# Designing a minibinder against UPF0235 protein A4R35_16005

A tyrosine sat beside an arginine on a short helix of the target, UPF0235 protein A4R35_16005 from Thermogemmatispora. The starting design, a 63-residue minibinder, laid its first two helices against this pair and the neighboring strands.

Target: MLRIQVRVTPGSRREALEWDGSSLRAWVRAPAREGEANAALIALVARHLGIKRYQVSIVHGAAAREKVLALEGLTLEEVQRRLGHTP

Starting binder: SSLLSPEEAMSILSINAKTIVEDGAKDPERVVRDILQMMPLTDRQKRIYFRIFMRLIRERAAQ

A model of the two together, with the target as the first chain:
Amino acid sequence: MLRIQVRVTPGSRREALEWDGSSLRAWVRAPAREGEANAALIALVARHLGIKRYQVSIVHGAAAREKVLALEGLTLEEVQRRLGHTP
Amino acid sequence: SSLLSPEEAMSILSINAKTIVEDGAKDPERVVRDILQMMPLTDRQKRIYFRIFMRLIRERAAQ
């Protein structure tokens, strides 16, 4: 599995994912409570990478804005290619 | 990095159990082992949390 750091902004007016070459920034509409933001984060990342949600795991920082994700089935090169394009 | 608190570990297990069941992972035991290897846990904690994680998956799958 591949480890990627992510900084999450919950309760956002927009839903967005940005890649800076080494880490993610994520904006989710869900509030920061009871796993709602975490579920939205997983869905957002899986959608942008074109992988299933169970291939995106939170492995550290479940209660923090700065989290560590583990990605199954992708290399860093594939992540960079899939997230490096401007939509 | 520092080891996870039991509270944070249980939260992580619950979040990931949901996606494993809902997306219909074909080999949930393999996915669980891979996730635990990526978490900051001792080998003893990984063994304990493996049993808990599989129970959460089975319980959710039975709903």
């Amino acid at each position: 599995m591949l480890r990627i750091q992510v900084r999450v902004t919950p309760g956002s007016r927009r839903e967005a994912l940005e890649w800076d070459g080494s880490s993610l920034r994520a904006w989710v509409r869900a509030p920061a409570r009871e796993g709602e933001a975490n579920a939205a984060l997983i869905a957002l990342v899986a959608r942008h990478l074109g992988i299933k949600r169970y291939q995106v795991s939170i492995v550290h920082g479940a209660a923090a804005r700065e989290k560590v994700l583990a990605l199954e089935g992708l290399t860093l090169e594939e992540v960079q290619r899939r997230l490096g394009h401007t939509p | 990095s520092s080891l996870l608190s039991p509270e944070e570990a249980m939260s992580i297990l619950s979040i990931n159990a949901k996606t494993i069941v809902e997306d219909g992972a074909k080999d949930p035991e393999r996915v669980v082992r891979d996730i635990l290897q990526m978490m900051p846990l001792t080998d003893r904690q990984k063994r304990i949390y493996f049993r808990i994680f599989m129970r959460l998956i089975r319980e959710r799958a039975a709903q």

All structures and binding effects were computed, and none was measured. Each round changed the current lead, the best design up to that point. Target residues are labeled as such, and all others belong to the binder.

## Round 1

The changes were p.Ile12Arg in helix 1 and p.Pro40Leu in a loop. Ile12 had packed against target Ile58, Val59 and Ala62, and Pro40 against target His60. In our computational screen, the pair was predicted to weaken binding greatly. No reliable complex emerged, perhaps because arginine brought a charge onto a nonpolar patch.

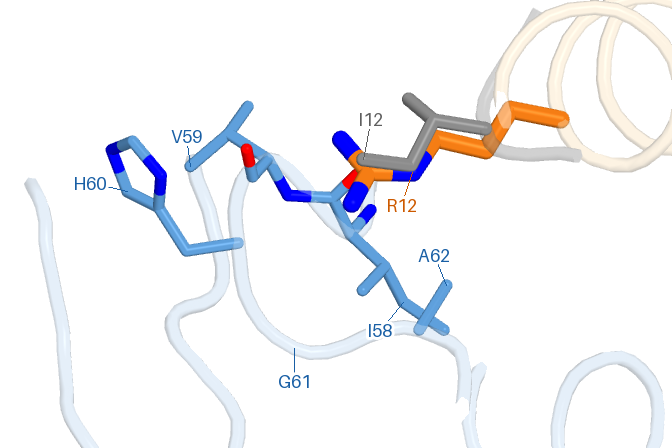
Close-up of p.Ile12Arg, with the old side chain gray, the new one orange and target Ile58 through Ala62 blue. Throughout, dashed lines are the polar contacts of just the one model drawn; the text follows the consensus of the predictions, so the two can differ.

## Round 2

This round paired p.Glu8Ile in helix 1 with p.Asp34Met in helix 2. Glu8 had hydrogen-bonded to the backbone of target Gly61 and Ala62, while Asp34 touched target Met1 near target Glu72. The variant was expected to lose much affinity. It could not be placed confidently, possibly because isoleucine cannot supply the glutamate's hydrogen bonds.

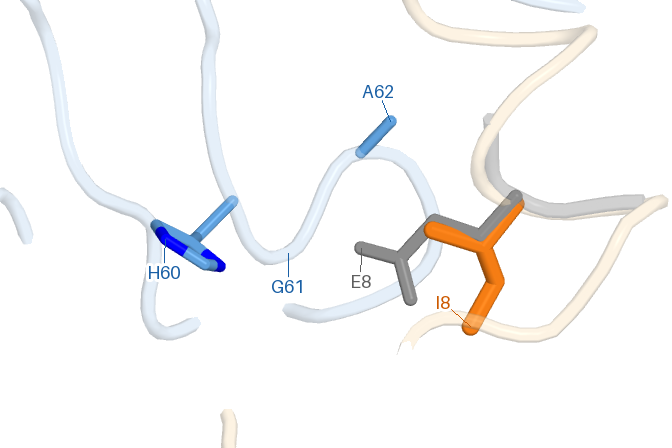
The change p.Glu8Ile beside target His60, Gly61 and Ala62.

## Round 3

The changes were p.Asp23Gln in helix 1 and p.Asp34Trp beside target Met1. Asp23 had hydrogen-bonded to the backbone of target Arg53 and Tyr54 and formed a salt bridge with that arginine. Compared with the current lead, the pair was predicted to reduce affinity sharply. The binding mode became uncertain. Lost charge pairing or the tryptophan's bulk may have been responsible.

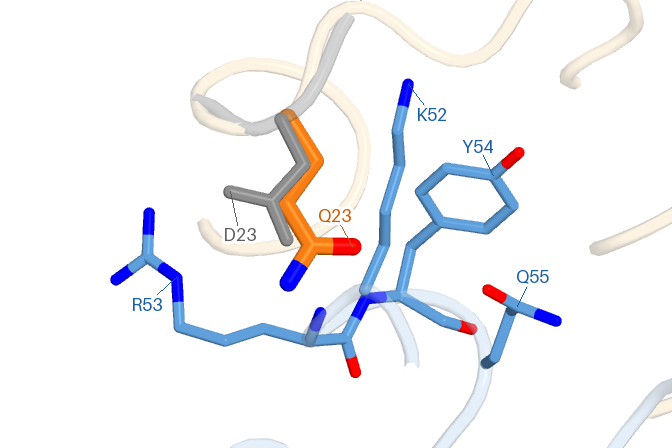
The change p.Asp23Gln, overlaid on the earlier pose, with target Lys52 through Gln55.

## Round 4

Helix 1 received p.Thr19Leu and p.Asp23Glu. Both old residues had touched target Arg53 and Tyr54, and Thr19 also met target Ile42. Here the pair lowered modelled binding greatly. Leu19 kept those neighbors. Glu23 retained the salt bridge and reached target Lys52 but lost the backbone bond to target Tyr54, while Ile15 left target Ile58. The larger side chains probably fitted less well.

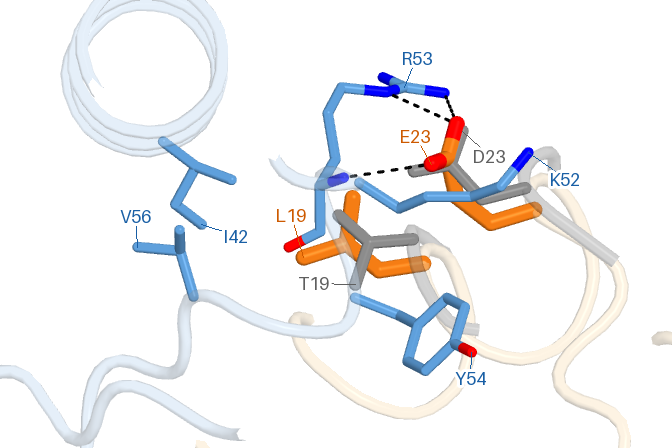
The changes p.Asp23Glu and p.Thr19Leu near target Ile42, Arg53 and Tyr54.

## Round 5

The loop changes were p.Ser2Tyr and p.Ala25Trp. Ser2 had grazed target His60, and Ala25 had rested on target Tyr54. Our screen predicted much weaker binding. No dependable arrangement was found, and tryptophan may have been too large for the alanine's space.

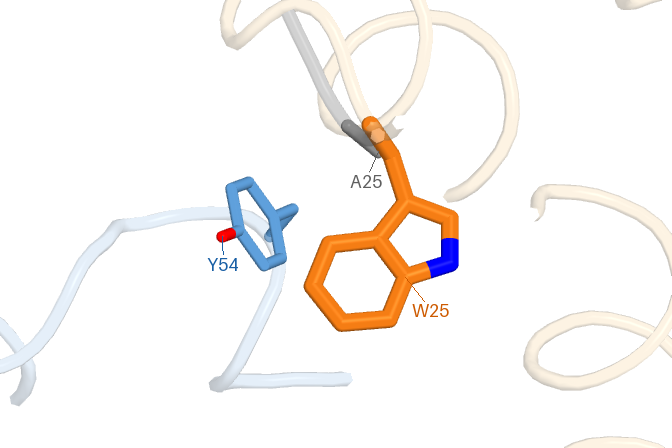
The change p.Ala25Trp beside target Tyr54.

## Round 6

Helix 2 received p.Ile35Tyr and p.Met38Tyr. Ile35 had touched target Ser57, while Met38 lay against target Met1, Arg3, Val59 and Ala70. The variant was expected to suffer a large loss of affinity. Tyr35 added target Met1 and a backbone bond to target Tyr54, but Tyr38 lost target Val59 and Ala70. Helix 1 also shed contacts with target Ile42 and Ile58, suggesting that the rings displaced it.

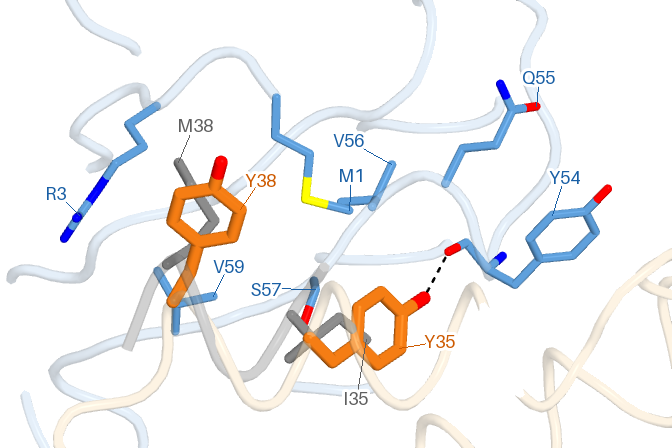
The changes p.Met38Tyr and p.Ile35Tyr near target Met1, Arg3, Tyr54 and Ser57.

## Round 7

The changes were p.Ile20Arg in helix 1 and p.Val31Ile in helix 2. Ile20 had brushed target Tyr54, against which Val31 packed. Relative to the current lead, they were predicted to reduce affinity severely. Without a trustworthy complex, the cause remained unclear.

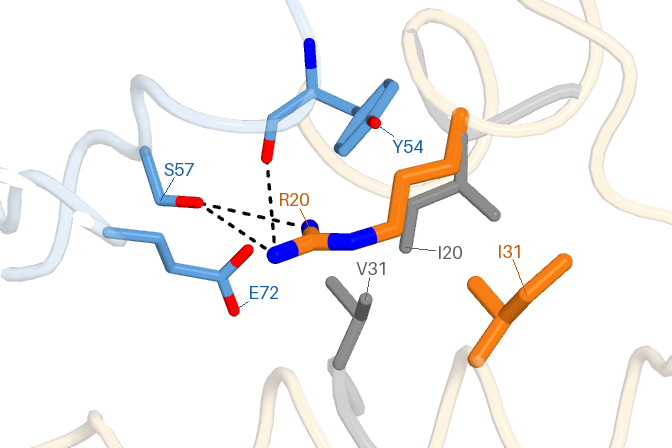
The changes p.Ile20Arg and p.Val31Ile with target Tyr54, Ser57 and Glu72.

## Round 8

The changes p.Asp34Val and p.Ile35Asn replaced residues touching target Met1 and Ser57, respectively. Here computed binding fell. Val34 removed the like-charge encounter with target Glu72, and Asn35 hydrogen-bonded to target Ser57. However, Asn16 lost that serine and its bond to the backbone of target Ile58, which may have outweighed the gains.

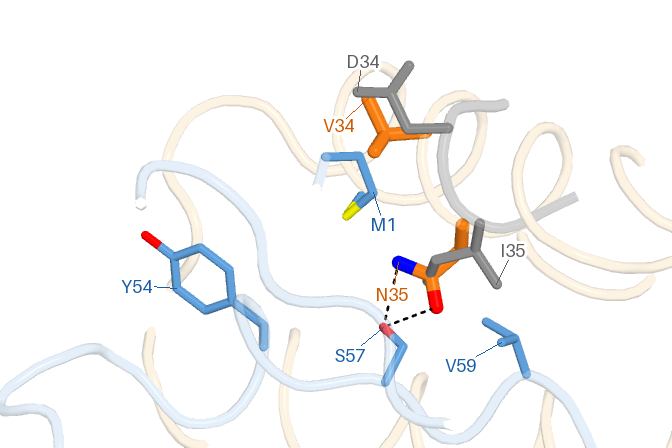
The changes p.Ile35Asn and p.Asp34Val near target Met1 and Ser57.

## Round 9

This round combined p.Met38Asn with p.Arg51Pro in helix 3. Met38 had touched target Met1, Arg3, Val59 and Ala70, whereas Arg51 had no persistent contact. In our screen, the pair was predicted to strengthen binding, and it replaced the starting design as the current lead. Asn38 lost target Val59 and a backbone hydrogen bond to target Arg3, and Pro51 gained no steady partner. The contacts did not explain the improvement.

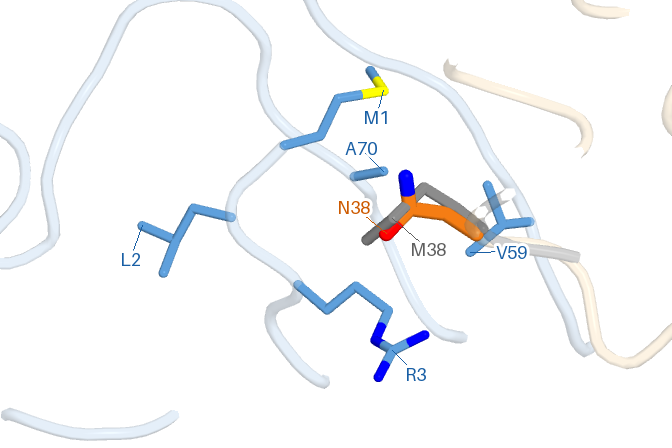
The change p.Met38Asn among target Met1, Arg3, Val59 and Ala70.

## Round 10

Helix 1 received p.Asn16Gly and p.Glu22Ile. Asn16 had touched target Ser57 and bonded to the backbone of target Ile58, while Glu22 formed a salt bridge with target Arg53. The variant was expected to lose a great deal of affinity. Its placement was unreliable, plausibly because neither replacement could provide those polar links.

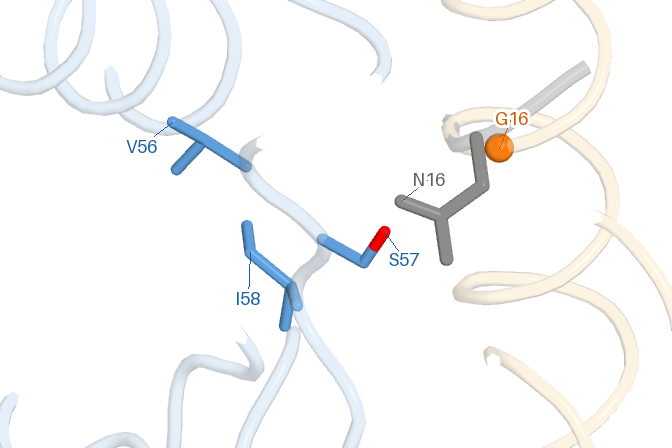
The change p.Asn16Gly, overlaid on the earlier pose, with target Val56, Ser57 and Ile58.

## Round 11

The changes were p.Val31Leu and p.Asp34Lys, at residues touching target Tyr54 and Met1, respectively. Compared with the current lead, they were predicted to enhance affinity, and both were kept. Leu31 reached target Glu72, and Lys34 formed a salt bridge with it. Ile35 gained target Met1, although Asp23 lost its bond to target Tyr54. Complementing the glutamate's charge probably helped, but neither change was tested alone.

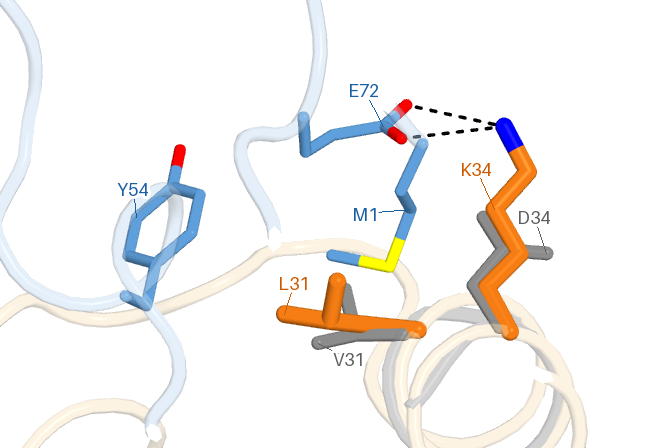
The changes p.Val31Leu and p.Asp34Lys with target Met1, Tyr54 and Glu72.

## Round 12

This round paired p.Ile12Val with p.Ile35Leu. Ile12 had covered target Ile58, Val59 and Ala62, and Ile35 had met target Met1 and Ser57. Here predicted binding dropped steeply. Leu35 kept its partners, but Val12 scarcely reached its patch, suggesting that even one lost carbon mattered there.

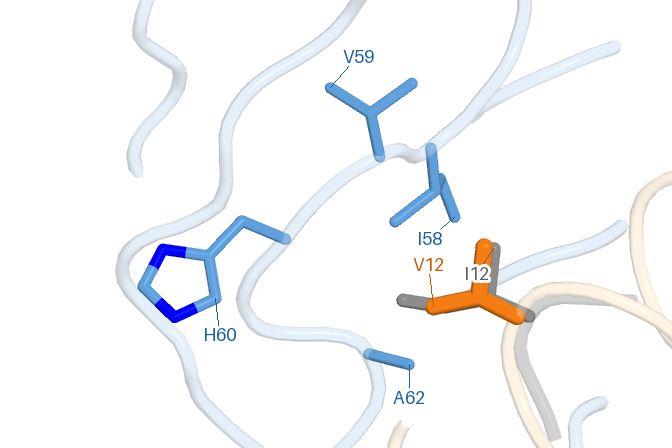
The change p.Ile12Val beside target Ile58, Val59 and Ala62.

## Round 13

The changes were p.Thr19Leu, facing target Ile42, Arg53 and Tyr54, and p.Pro40Asn, facing target His60. Our screen predicted weaker binding. Leu19 retained its neighbors and Asn16 gained a hydrogen bond to target Ser57, but Asn40 only skimmed the histidine. Lost proline packing or leucine's bulk could have accounted for the decline.

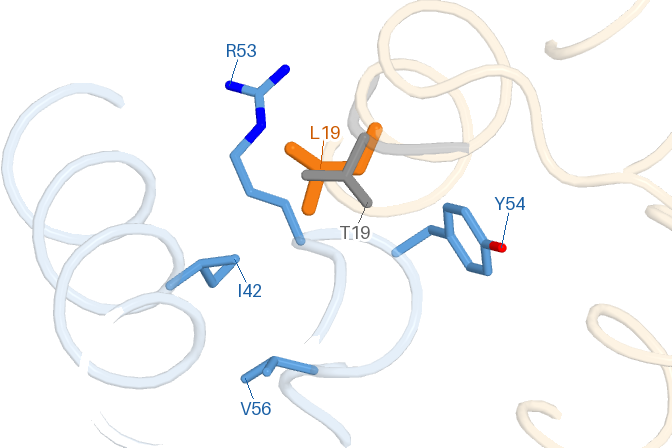
The change p.Thr19Leu with target Ile42, Arg53, Tyr54 and Val56.

## Round 14

This round combined p.Ile15Leu in helix 1 with p.Ala25Tyr. The old residues had touched target Asn38 and Tyr54, respectively. The variant was expected to lose affinity. Leu15 added target Ile42 and Ile58, while Ile12 lost the latter. Tyr25 stayed against target Tyr54, to which Asp23 bonded again. The new packing may have come at Ile12's expense.

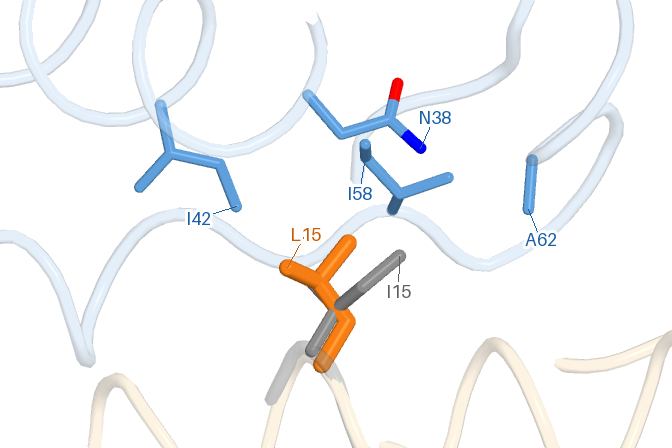
The change p.Ile15Leu among target Asn38, Ile42, Ile58 and Ala62.

## Round 15

The changes were p.Thr19Val and, in a loop, p.Lys26Pro. Thr19 had met target Ile42, Arg53 and Tyr54, while Lys26 lacked a lasting contact. Compared with the current lead, the pair was predicted to enhance affinity and was carried forward. Val19 kept the threonine's neighbors. Pro26 packed against target Tyr54 and Asp23 regained its bond there, though Leu31 left target Glu72. Valine's threonine-like shape without the hydroxyl may have helped, as may a stiffer loop.

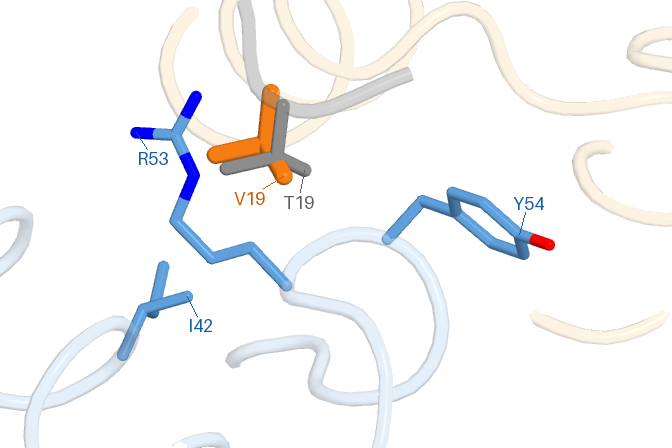
The change p.Thr19Val beside target Ile42, Arg53 and Tyr54.

## Round 16

This round paired p.Glu8Lys with p.Leu31Tyr. Glu8 had bonded to the backbone of target Gly61 and Ala62, and Leu31 had touched target Tyr54. Here modelled binding declined. Tyr31 reached target Glu72, but Lys8 found no stable partner. Leu4 also left target His60, and Ser11 lost a hydrogen bond to target Glu34, suggesting that the start of helix 1 had loosened.

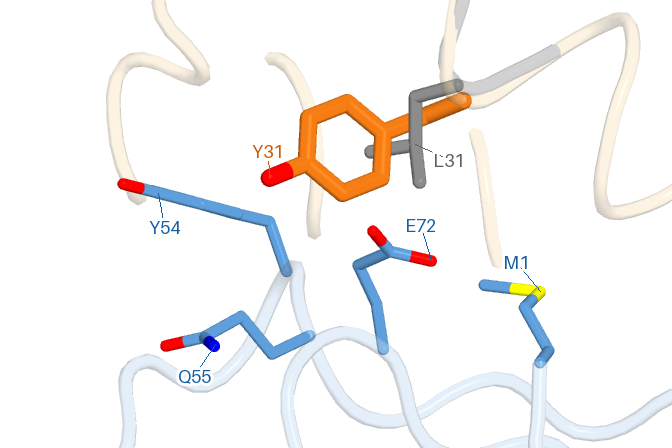
The change p.Leu31Tyr near target Met1, Tyr54 and Glu72.

## Round 17

The changes were p.Ser11Ala in helix 1 and p.Ile52Glu in helix 3. Ser11 had hydrogen-bonded to target Glu34, and Ile52 had no consistent contact. In our screen, they were predicted to leave binding about unchanged and were not kept. Ala11 grazed target Ala62, Glu52 remained unengaged, and Ile12 gained target His60. The serine's bond appeared dispensable, or was compensated for.

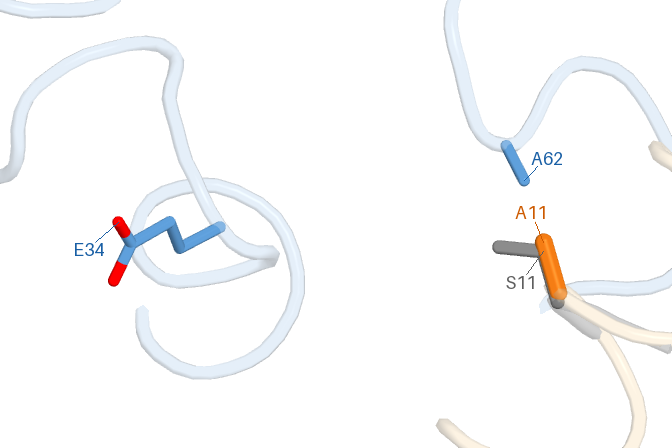
The change p.Ser11Ala with target Glu34 and Ala62.

## Round 18

The changes p.Ala25Met and p.Leu31Phe both replaced residues resting on target Tyr54. The variant was expected to lose affinity. Both kept that contact and Phe31 added target Met1 and Glu72, but Pro26 lost target Tyr54, Ile35 lost target Met1, and Ser11 lost its hydrogen bond. The larger side chains probably crowded out their neighbors.

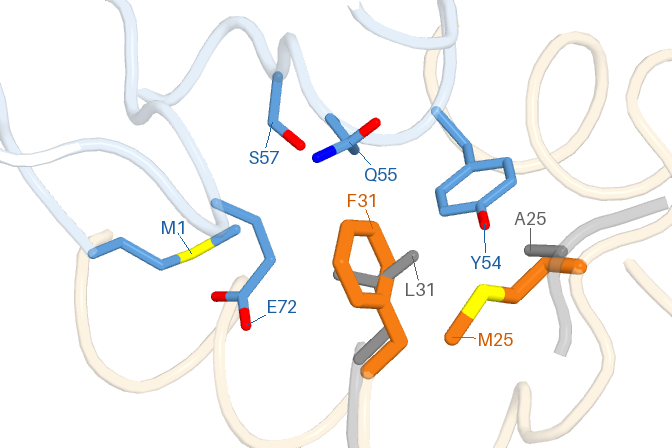
The changes p.Leu31Phe and p.Ala25Met near target Met1, Tyr54 and Glu72.

## The best design

The design from round 15 was best overall, with a confident modelled interface and far stronger predicted binding than the start. It carried p.Thr19Val, p.Lys26Pro, p.Val31Leu, p.Asp34Lys, p.Met38Asn and p.Arg51Pro.

Final binder: SSLLSPEEAMSILSINAKVIVEDGAPDPERLVRKILQNMPLTDRQKRIYFPIFMRLIRERAAQ

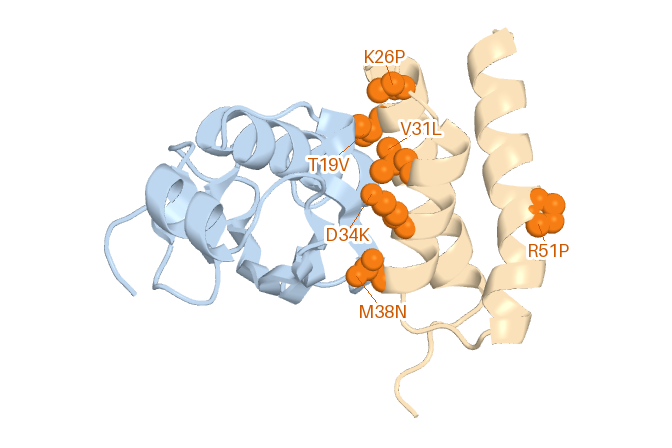
The final complex, with the target pale blue, the binder pale orange and side chains differing from the start as orange spheres.

## What this target wants

Because changes came in pairs, preferences at single positions were inferred. On helix 1, the predictions favored polar side chains that bonded to the target's backbone: Glu8 at target Gly61 and Ala62, Asn16 at target Ile58, and Asp23 at target Arg53 and Tyr54. Glu22 and Asp23 complemented the arginine's charge, while Ile12, Ile15 and a compact Val19 supplied nonpolar packing.

Around target Tyr54, the predictions favored the modest nonpolar side chains of Ala25, Pro26 and Leu31. They also favored a positive Lys34 opposite target Glu72, Ile35 against target Met1 and Ser57, and Pro40 against target His60. They disfavored removing the backbone-binding side chains, shortening or charging position 12, enlarging positions 19, 23 or 25, and placing aromatic rings on the contact face of helix 2, where new contacts tended to cost existing ones.